# Designing a minibinder for the B5 domain of phenylalanine–tRNA ligase

How can a small protein grip a surface that mixes greasy side chains with charges of both signs? It must cover the nonpolar parts without stranding polar groups away from water. That is the problem posed by this largely helical site on the B5 domain of the phenylalanine–tRNA ligase beta subunit from Mycoplasma mycoides subsp. mycoides SC.

Target sequence: KNKQSLEIKLNEINDLLGTNLTIKQIKSLFKHLDFKITNKDDLLDFQIDQNRIDITSKNDLCEEVARLYSYDKIDE

Starting binder, 92 residues: SERRRRIRRRMVFLIEAYIGLFPQPEKELAFKAAKVIRLLREAAAEDPDAPPETRRIVEEVIAVLEAIARGEADKEEAKRRLEELRARLRRQ

A model of the two together, with the target as the first chain:
């Protein structure tokens, strides 16, 4: 099982996704998932769901945020 | 420009997310296609001076989604076409 954590800046996420998400919005996307997100200023620390062995890099994490965000927009 | 690139990425991710819904029943796909059309048009409107090729690709995506929304699309062909168009848009 994966016990990895990943650090990423808010602007790294927003630049890749083309969005202006707040940290609160990003935390909300993961609300019902087994991820734990903390932050100091704009630096976020993601504790990765232990079953998600496929998420090992910042890029993998950004793609997961993009997937969740896009599904959220479609289901609104 | 950076703004243009961000808008294009949002559209690419929306298309990718929609493709991921294809296991869902056709009625649900049709309903959600209508939502994706609106989201794509909103994103495109944020860059009205986008390159002609980018605008053409987006209109082709919308045409496929419109066919899905009307229940007039072959599901597997529509998925394959959307995958092709997404890849073309990403390369812009």
């Amino acid at each position: 099982k994966n016990k990895q954590s990943l650090e990423i800046k808010l602007n790294e996420i927003n630049d890749l996704l083309g969005t202006n998400l707040t940290i609160k919005q990003i935390k909300s996307l993961f609300k019902h998932l087994d991820f734990k997100i903390t932050n100091k200023d704009d630096l976020l620390d993601f504790q990765i769901d232990q079953n998600r062995i496929d998420i090992t890099s910042k890029n993998d994490l950004c793609e997961e945020v993009a997937r969740l965000y896009s599904y959220d927009k479609i289901d609104e | 420009s950076e703004r243009r690139r961000r808008i294009r990425r949002r559209m690419v991710f929306l298309i990718e997310a929609y493709i991921g819904l294809f296991p869902q029943p056709e009625k649900e796909l049709a309903f959600k296609a209508a939502k994706v059309i609106r989201l794509l048009r909103e994103a495109a409107a944020e860059d009205p001076d986008a390159p002609p090729e980018t605008r053409r690709i987006v209109e082709e995506v919308i045409a496929v989604l419109e066919a899905i929304a009307r229940g007039e699309a072959d599901k597997e062909e529509a998925k394959r076409r959307l995958e092709e168009l997404r890849a073309r848009l990403r390369r812009q």

All structures and binding effects here are computed predictions, not laboratory measurements. Each trial mutates the incumbent, the best design so far, and mutations carry forward only when the variant replaces it. Mutated residues always belong to the binder.

## Trial 1: E2L/V36T

Problem: E2, in helix 1, has no steady target contact; V36, in helix 2, rests against target I74. Is predicted binding lower or higher after E2L/V36T?

Solution: Much lower, and no reliable pose emerges. A hydroxyl beside greasy I74 may be costly, though E2L could also contribute.

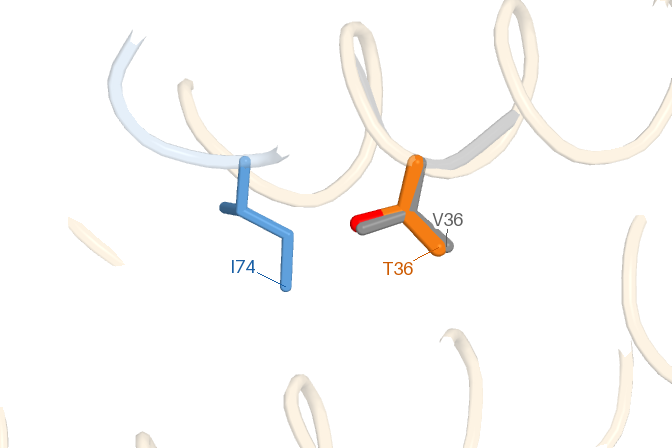
V36T beside target I74, overlaid on the earlier pose, with the old side chain gray, the new one orange and target residues blue. Each close-up shows one of several predicted models, with close polar atoms joined by dashes; a bond that most other predictions lack is treated as absent in the text.

## Trial 2: A43L/R86K

Problem: Neither A43 in helix 2 nor R86 in helix 4 steadily touches the target. Does A43L/R86K strengthen or weaken the modelled complex?

Solution: It strengthens the modelled complex, giving a new incumbent. Both positions remain out of contact, but binder L14 now meets target I74. The benefit may be indirect, and neither mutation can claim it alone.

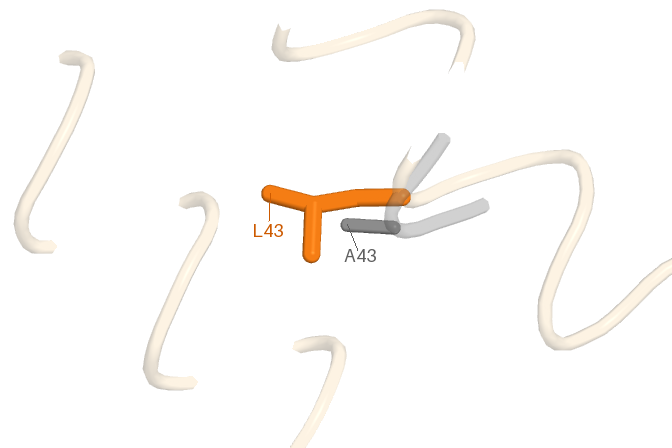
A43L, with no target residue close enough to draw.

## Trial 3: Y18F

Problem: Y18, in helix 1, grazes target I74. Predict the consequence of Y18F for target engagement.

Solution: Probably no change, so the incumbent stays. F18 grazes I74 too, suggesting that the hydroxyl adds little.

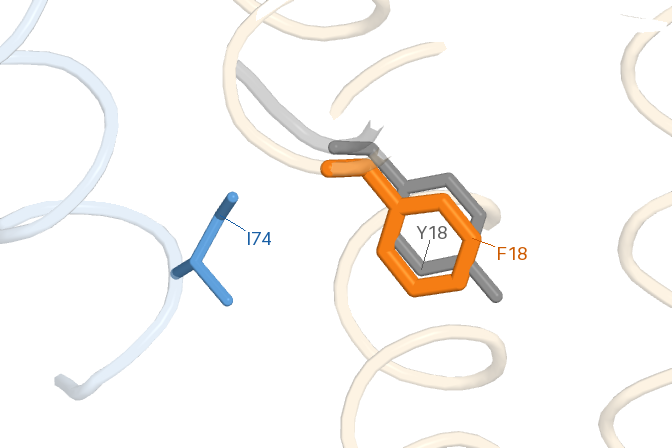
Y18F near target I74.

## Trial 4: R6E/V36L

Problem: R6, in helix 1, forms a salt bridge with target D15, lies against G18, and hydrogen-bonds to N20 and the T19 backbone. V36 touches target I74. How would you characterise the impact of R6E/V36L on the bound state?

Solution: The modelled bound state is greatly destabilised, with no dependable pose. Glutamate could repel D15, leucine could crowd I74, or both.

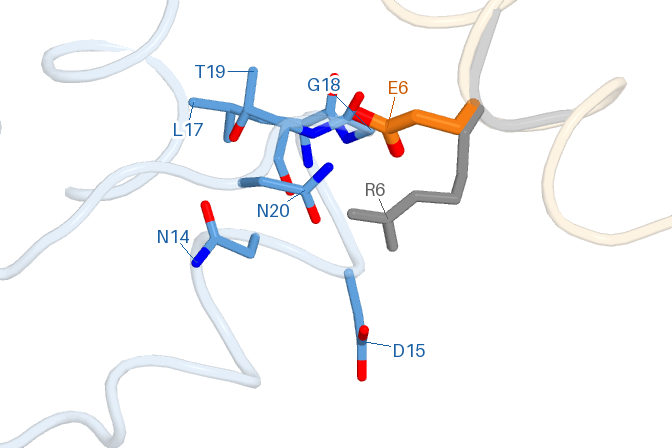
R6E near target D15, G18, T19 and N20, overlaid on the earlier pose.

## Trial 5: R9E

Problem: R9, in helix 1, hydrogen-bonds to the backbone of target D15. Would R9E likely compromise the binder's hold?

Solution: Yes, the predicted hold weakens. E9 only brushes target L16. Glutamate cannot donate that hydrogen bond, and its charge probably suits the acidic surroundings poorly.

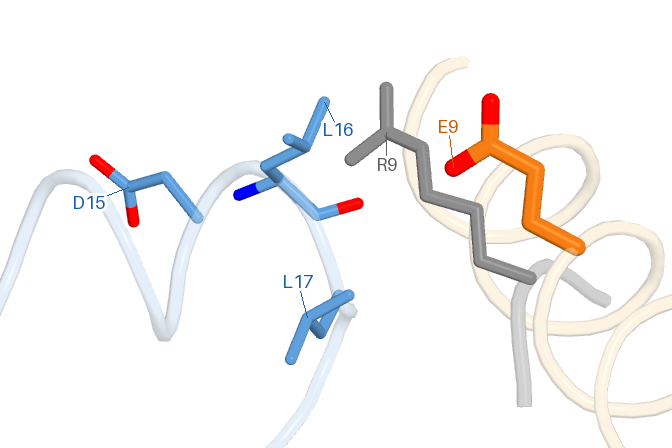
R9E beside target D15, L16 and L17.

## Trial 6: R10L

Problem: R10, in helix 1, lies against G18 in a target loop. Is predicted binding lower or higher after R10L?

Solution: Much lower. L10 touches target Y69 instead, and apparently cannot replace arginine's reach and polar tip at the loop.

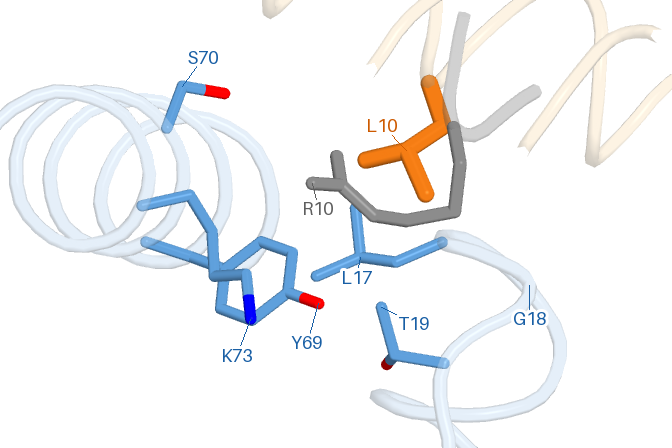
R10L near target G18 and Y69.

## Trial 7: K35I

Problem: K35, in helix 2, leans on target I74 and hydrogen-bonds to the E76 backbone. Does K35I strengthen or weaken the modelled complex?

Solution: It greatly weakens the modelled complex. I35 still touches I74, but the hydrogen bond disappears and binder L21 loses contact with I74. Lysine probably fits because it combines a greasy stem with a bonding tip.

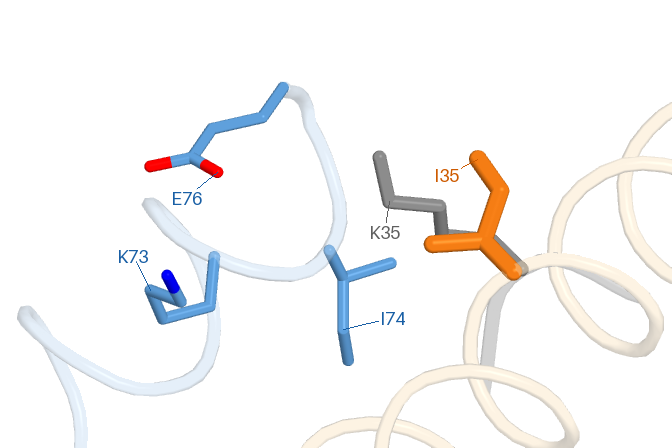
K35I beside target K73, I74 and E76.

## Trial 8: R10E/L39I

Problem: R10 contacts target G18, while L39 in helix 2 covers target K73 and I74. Predict the consequence of R10E/L39I for engagement.

Solution: Probably far weaker engagement. E10 trades G18 for a salt bridge with K73, and I39 keeps only K73. Either lost contact could matter.

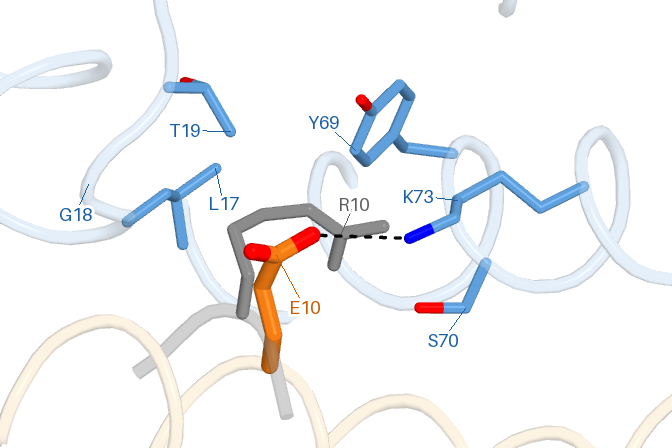
R10E near target G18 and K73.

## Trial 9: E2A/F13D

Problem: E2 has no lasting contact, whereas F13 in helix 1 sits against target L17 and A66. How does E2A/F13D affect the bound state?

Solution: The bound state is predicted to be stabilised, and this variant becomes the incumbent. A2 makes no steady contact, D13 lies near the like-charged target E63, and binder R9 now reaches L17. Removing the ring may make room for R9, but the contacts do not clearly explain the gain or separate the mutations.

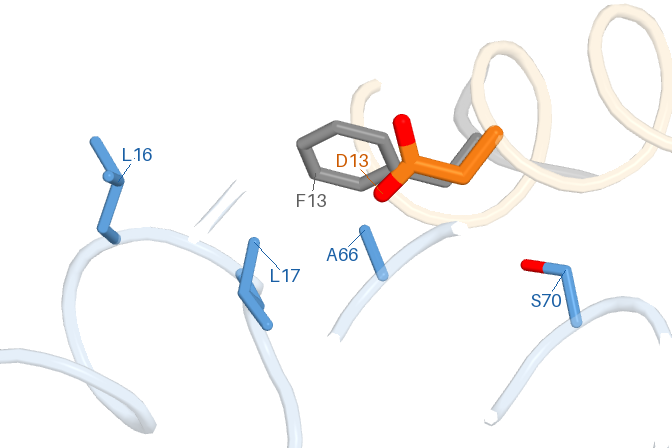
F13D near target L17 and A66.

## Trial 10: L14D/A17V

Problem: In helix 1, L14 skims target S70 and I74, and A17 nestles against S70 and Y71. Would L14D/A17V likely compromise the hold?

Solution: Yes, severely in the prediction, which finds no convincing pose. Aspartate may bring charge too near I74, and branched valine may not fit alanine's space.

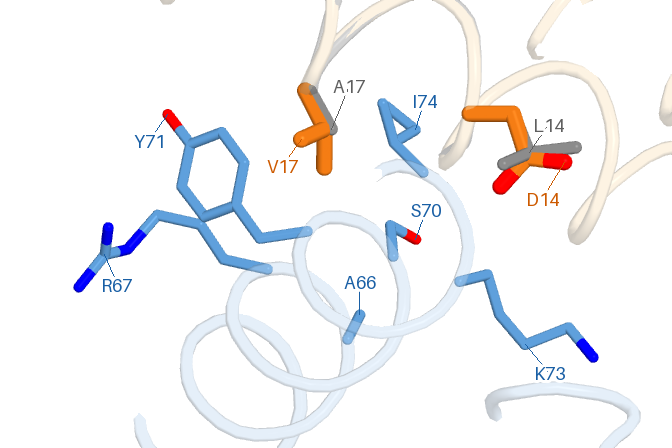
L14D/A17V near target S70, Y71 and I74, overlaid on the earlier pose.

## Trial 11: A17F/L21I

Problem: A17 touches target S70 and Y71, and L21, a helical turn further on, also meets Y71. Is predicted binding lower or higher after A17F/L21I?

Solution: Far lower, without a trustworthy pose. The large ring plausibly holds the helices apart, although reshaping position 21 may hurt too.

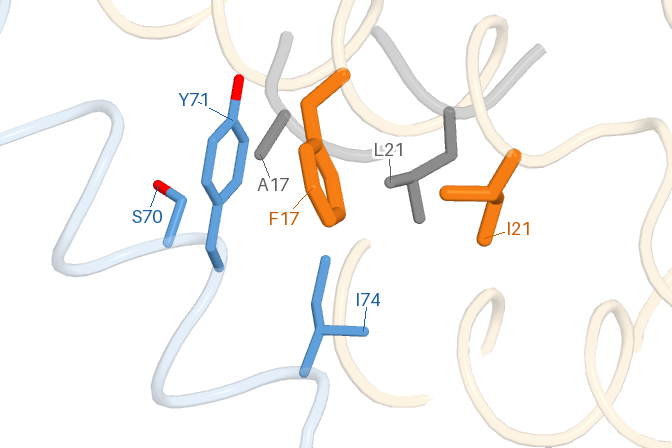
A17F/L21I beside target S70, Y71 and I74.

## Trial 12: R10E

Problem: R10 now contacts target G18 and Y69 and hydrogen-bonds to S70. Does R10E alone strengthen or weaken the modelled complex?

Solution: It sharply weakens the modelled complex, even with L39 intact. E10 again pairs with target K73, but that salt bridge apparently cannot repay the loss of arginine's contacts.

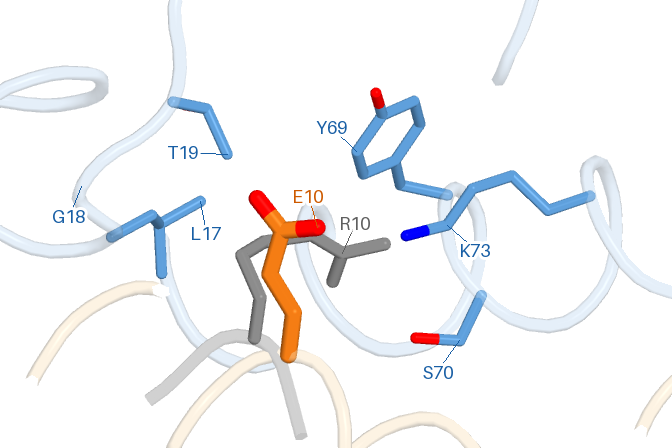
R10E among target G18, Y69, S70 and K73.

## Trial 13: A17G/Y18F

Problem: A17 rests on target S70 and Y71, and Y18 lightly touches I74. Predict the consequence of A17G/Y18F for engagement.

Solution: Probably much weaker engagement, with the pose uncertain. Y18F was neutral in an earlier incumbent, so suspicion falls on glycine, which removes a packing methyl and tends to loosen helices.

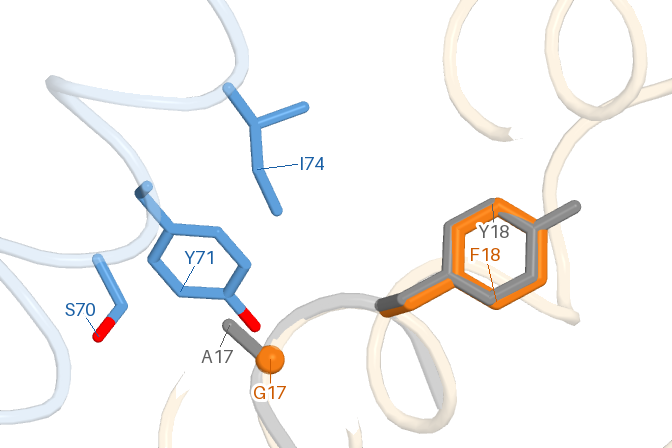
A17G/Y18F near target S70, Y71 and I74, overlaid on the earlier pose.

## Trial 14: R6G/D13A

Problem: R6 lies against target G18, and D13 sits near target E63. What is the impact of R6G/D13A on the bound state?

Solution: The modelled bound state is essentially unaltered, and the incumbent stays. G6 skims target L16, L17 and G18, while A13 touches A66. Binder R9 gains packing and a backbone hydrogen bond with L16, and R10 shifts from G18 to L17. These adjustments may offset the missing arginine.

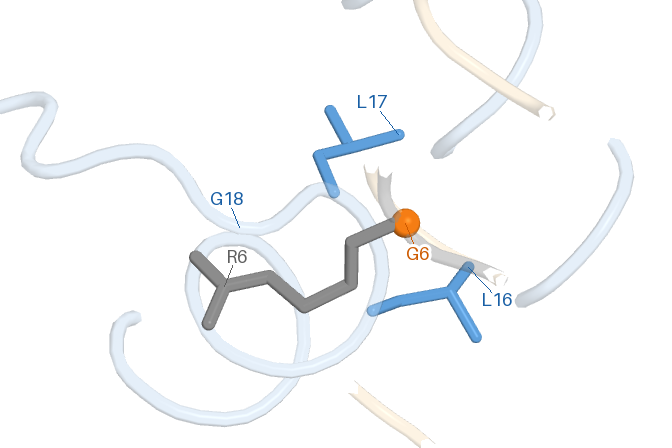
R6G near target L16, L17 and G18, with the old binder overlaid on the new pose.

## Trial 15: L14W/K35F

Problem: L14 grazes target S70 and I74, while K35 touches I74 and bonds to the E76 backbone. Would L14W/K35F likely compromise the hold?

Solution: Yes, the predicted hold is far weaker and no credible pose remains. Two aromatic rings may crowd I74, and phenylalanine cannot supply lysine's hydrogen bond.

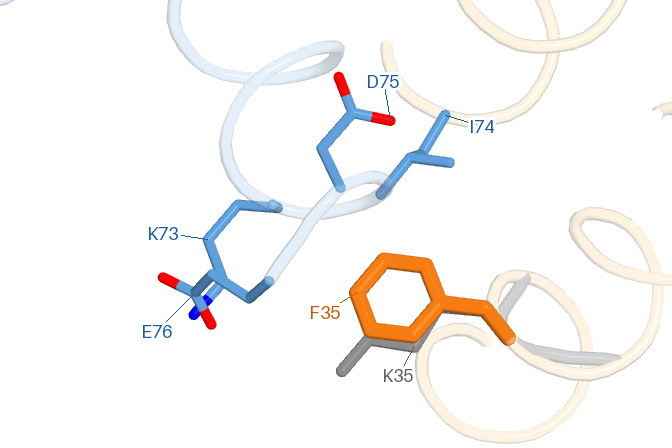
K35F near target I74 and E76, overlaid on the earlier pose.

## Trial 16: F31K

Problem: F31, in helix 2, makes no steady target contact. Is predicted binding lower or higher after F31K?

Solution: Higher, and the variant takes over as incumbent. K31 has no steady contact either, so the contacts leave the gain unexplained. Lysine may suit a water-facing position better.

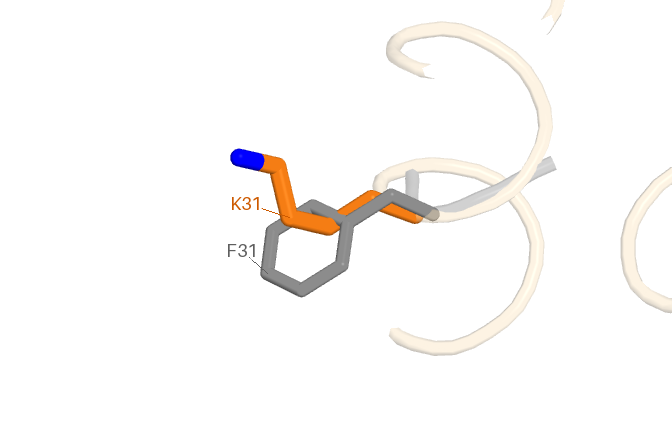
F31K, with no target residue near enough to show.

## Trial 17: R10N

Problem: R10 rests on target G18 and hydrogen-bonds to its backbone. Does R10N strengthen or weaken the modelled complex?

Solution: It greatly weakens the modelled complex. N10 merely brushes target L17 and G18. Binder R5 loses its hydrogen bond to the D15 backbone, and R6 and R9 lose salt bridges to D15 and E63. Asparagine seems too short to anchor this stretch of helix.

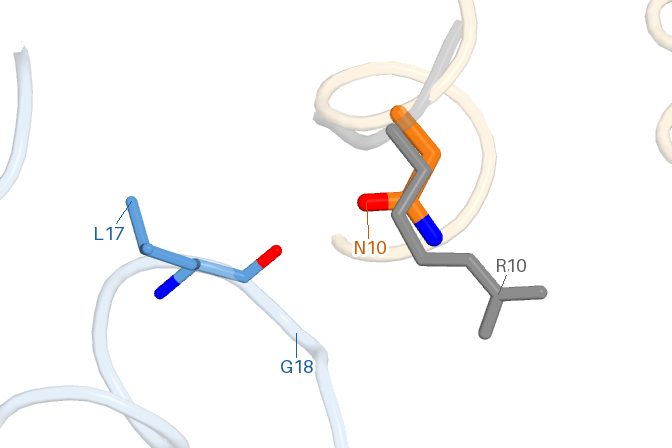
R10N beside target L17 and G18.

## What this target wants from a binder

The best design comes from trial 16 and carries E2A/F13D/F31K/A43L/R86K. It has a confidently modelled interface and is predicted to bind far better than the starting design.

Final sequence: SARRRRIRRRMVDLIEAYIGLFPQPEKELAKKAAKVIRLLRELAAEDPDAPPETRRIVEEVIAVLEAIARGEADKEEAKRRLEELKARLRRQ

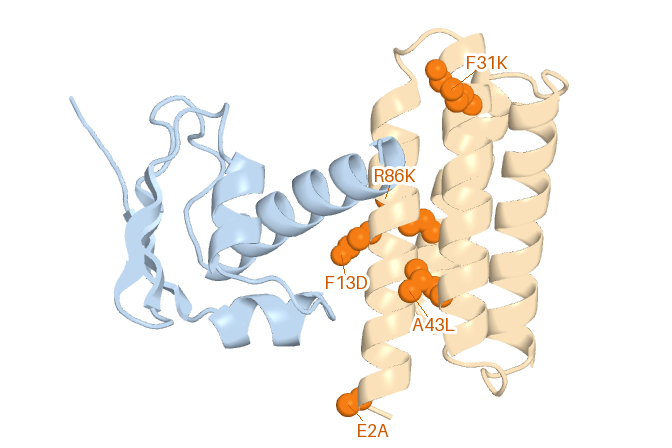
The final complex, with the target pale blue, the binder pale orange and side chains that differ from the start as orange spheres.

Along helix 1, the predictions favor arginines facing target D15 through G18 and E63. Binder R10 has the clearest case, since leucine, glutamate and asparagine all fare far worse. Position 9 prefers arginine to glutamate, while R6 is dispensable, at least alongside D13A. Position 13 needs no aromatic ring, and alanine appears best against target S70 and Y71 at position 17.

Around target Y71, K73 and I74, the predictions favor keeping the binder's aliphatic L21, V36 and L39, although these change only in paired mutations. Lysines complete the patch: K32 pairs with target D75, and K35 lies along I74, where it clearly outperforms isoleucine.

The modelled results argue against acids at binder positions 9 and 10, hydrophobic replacements for K35 and, less certainly, resizing A17 or adding bulk or charge at position 14. Positions outside the interface also deserve attention, as F31K shows.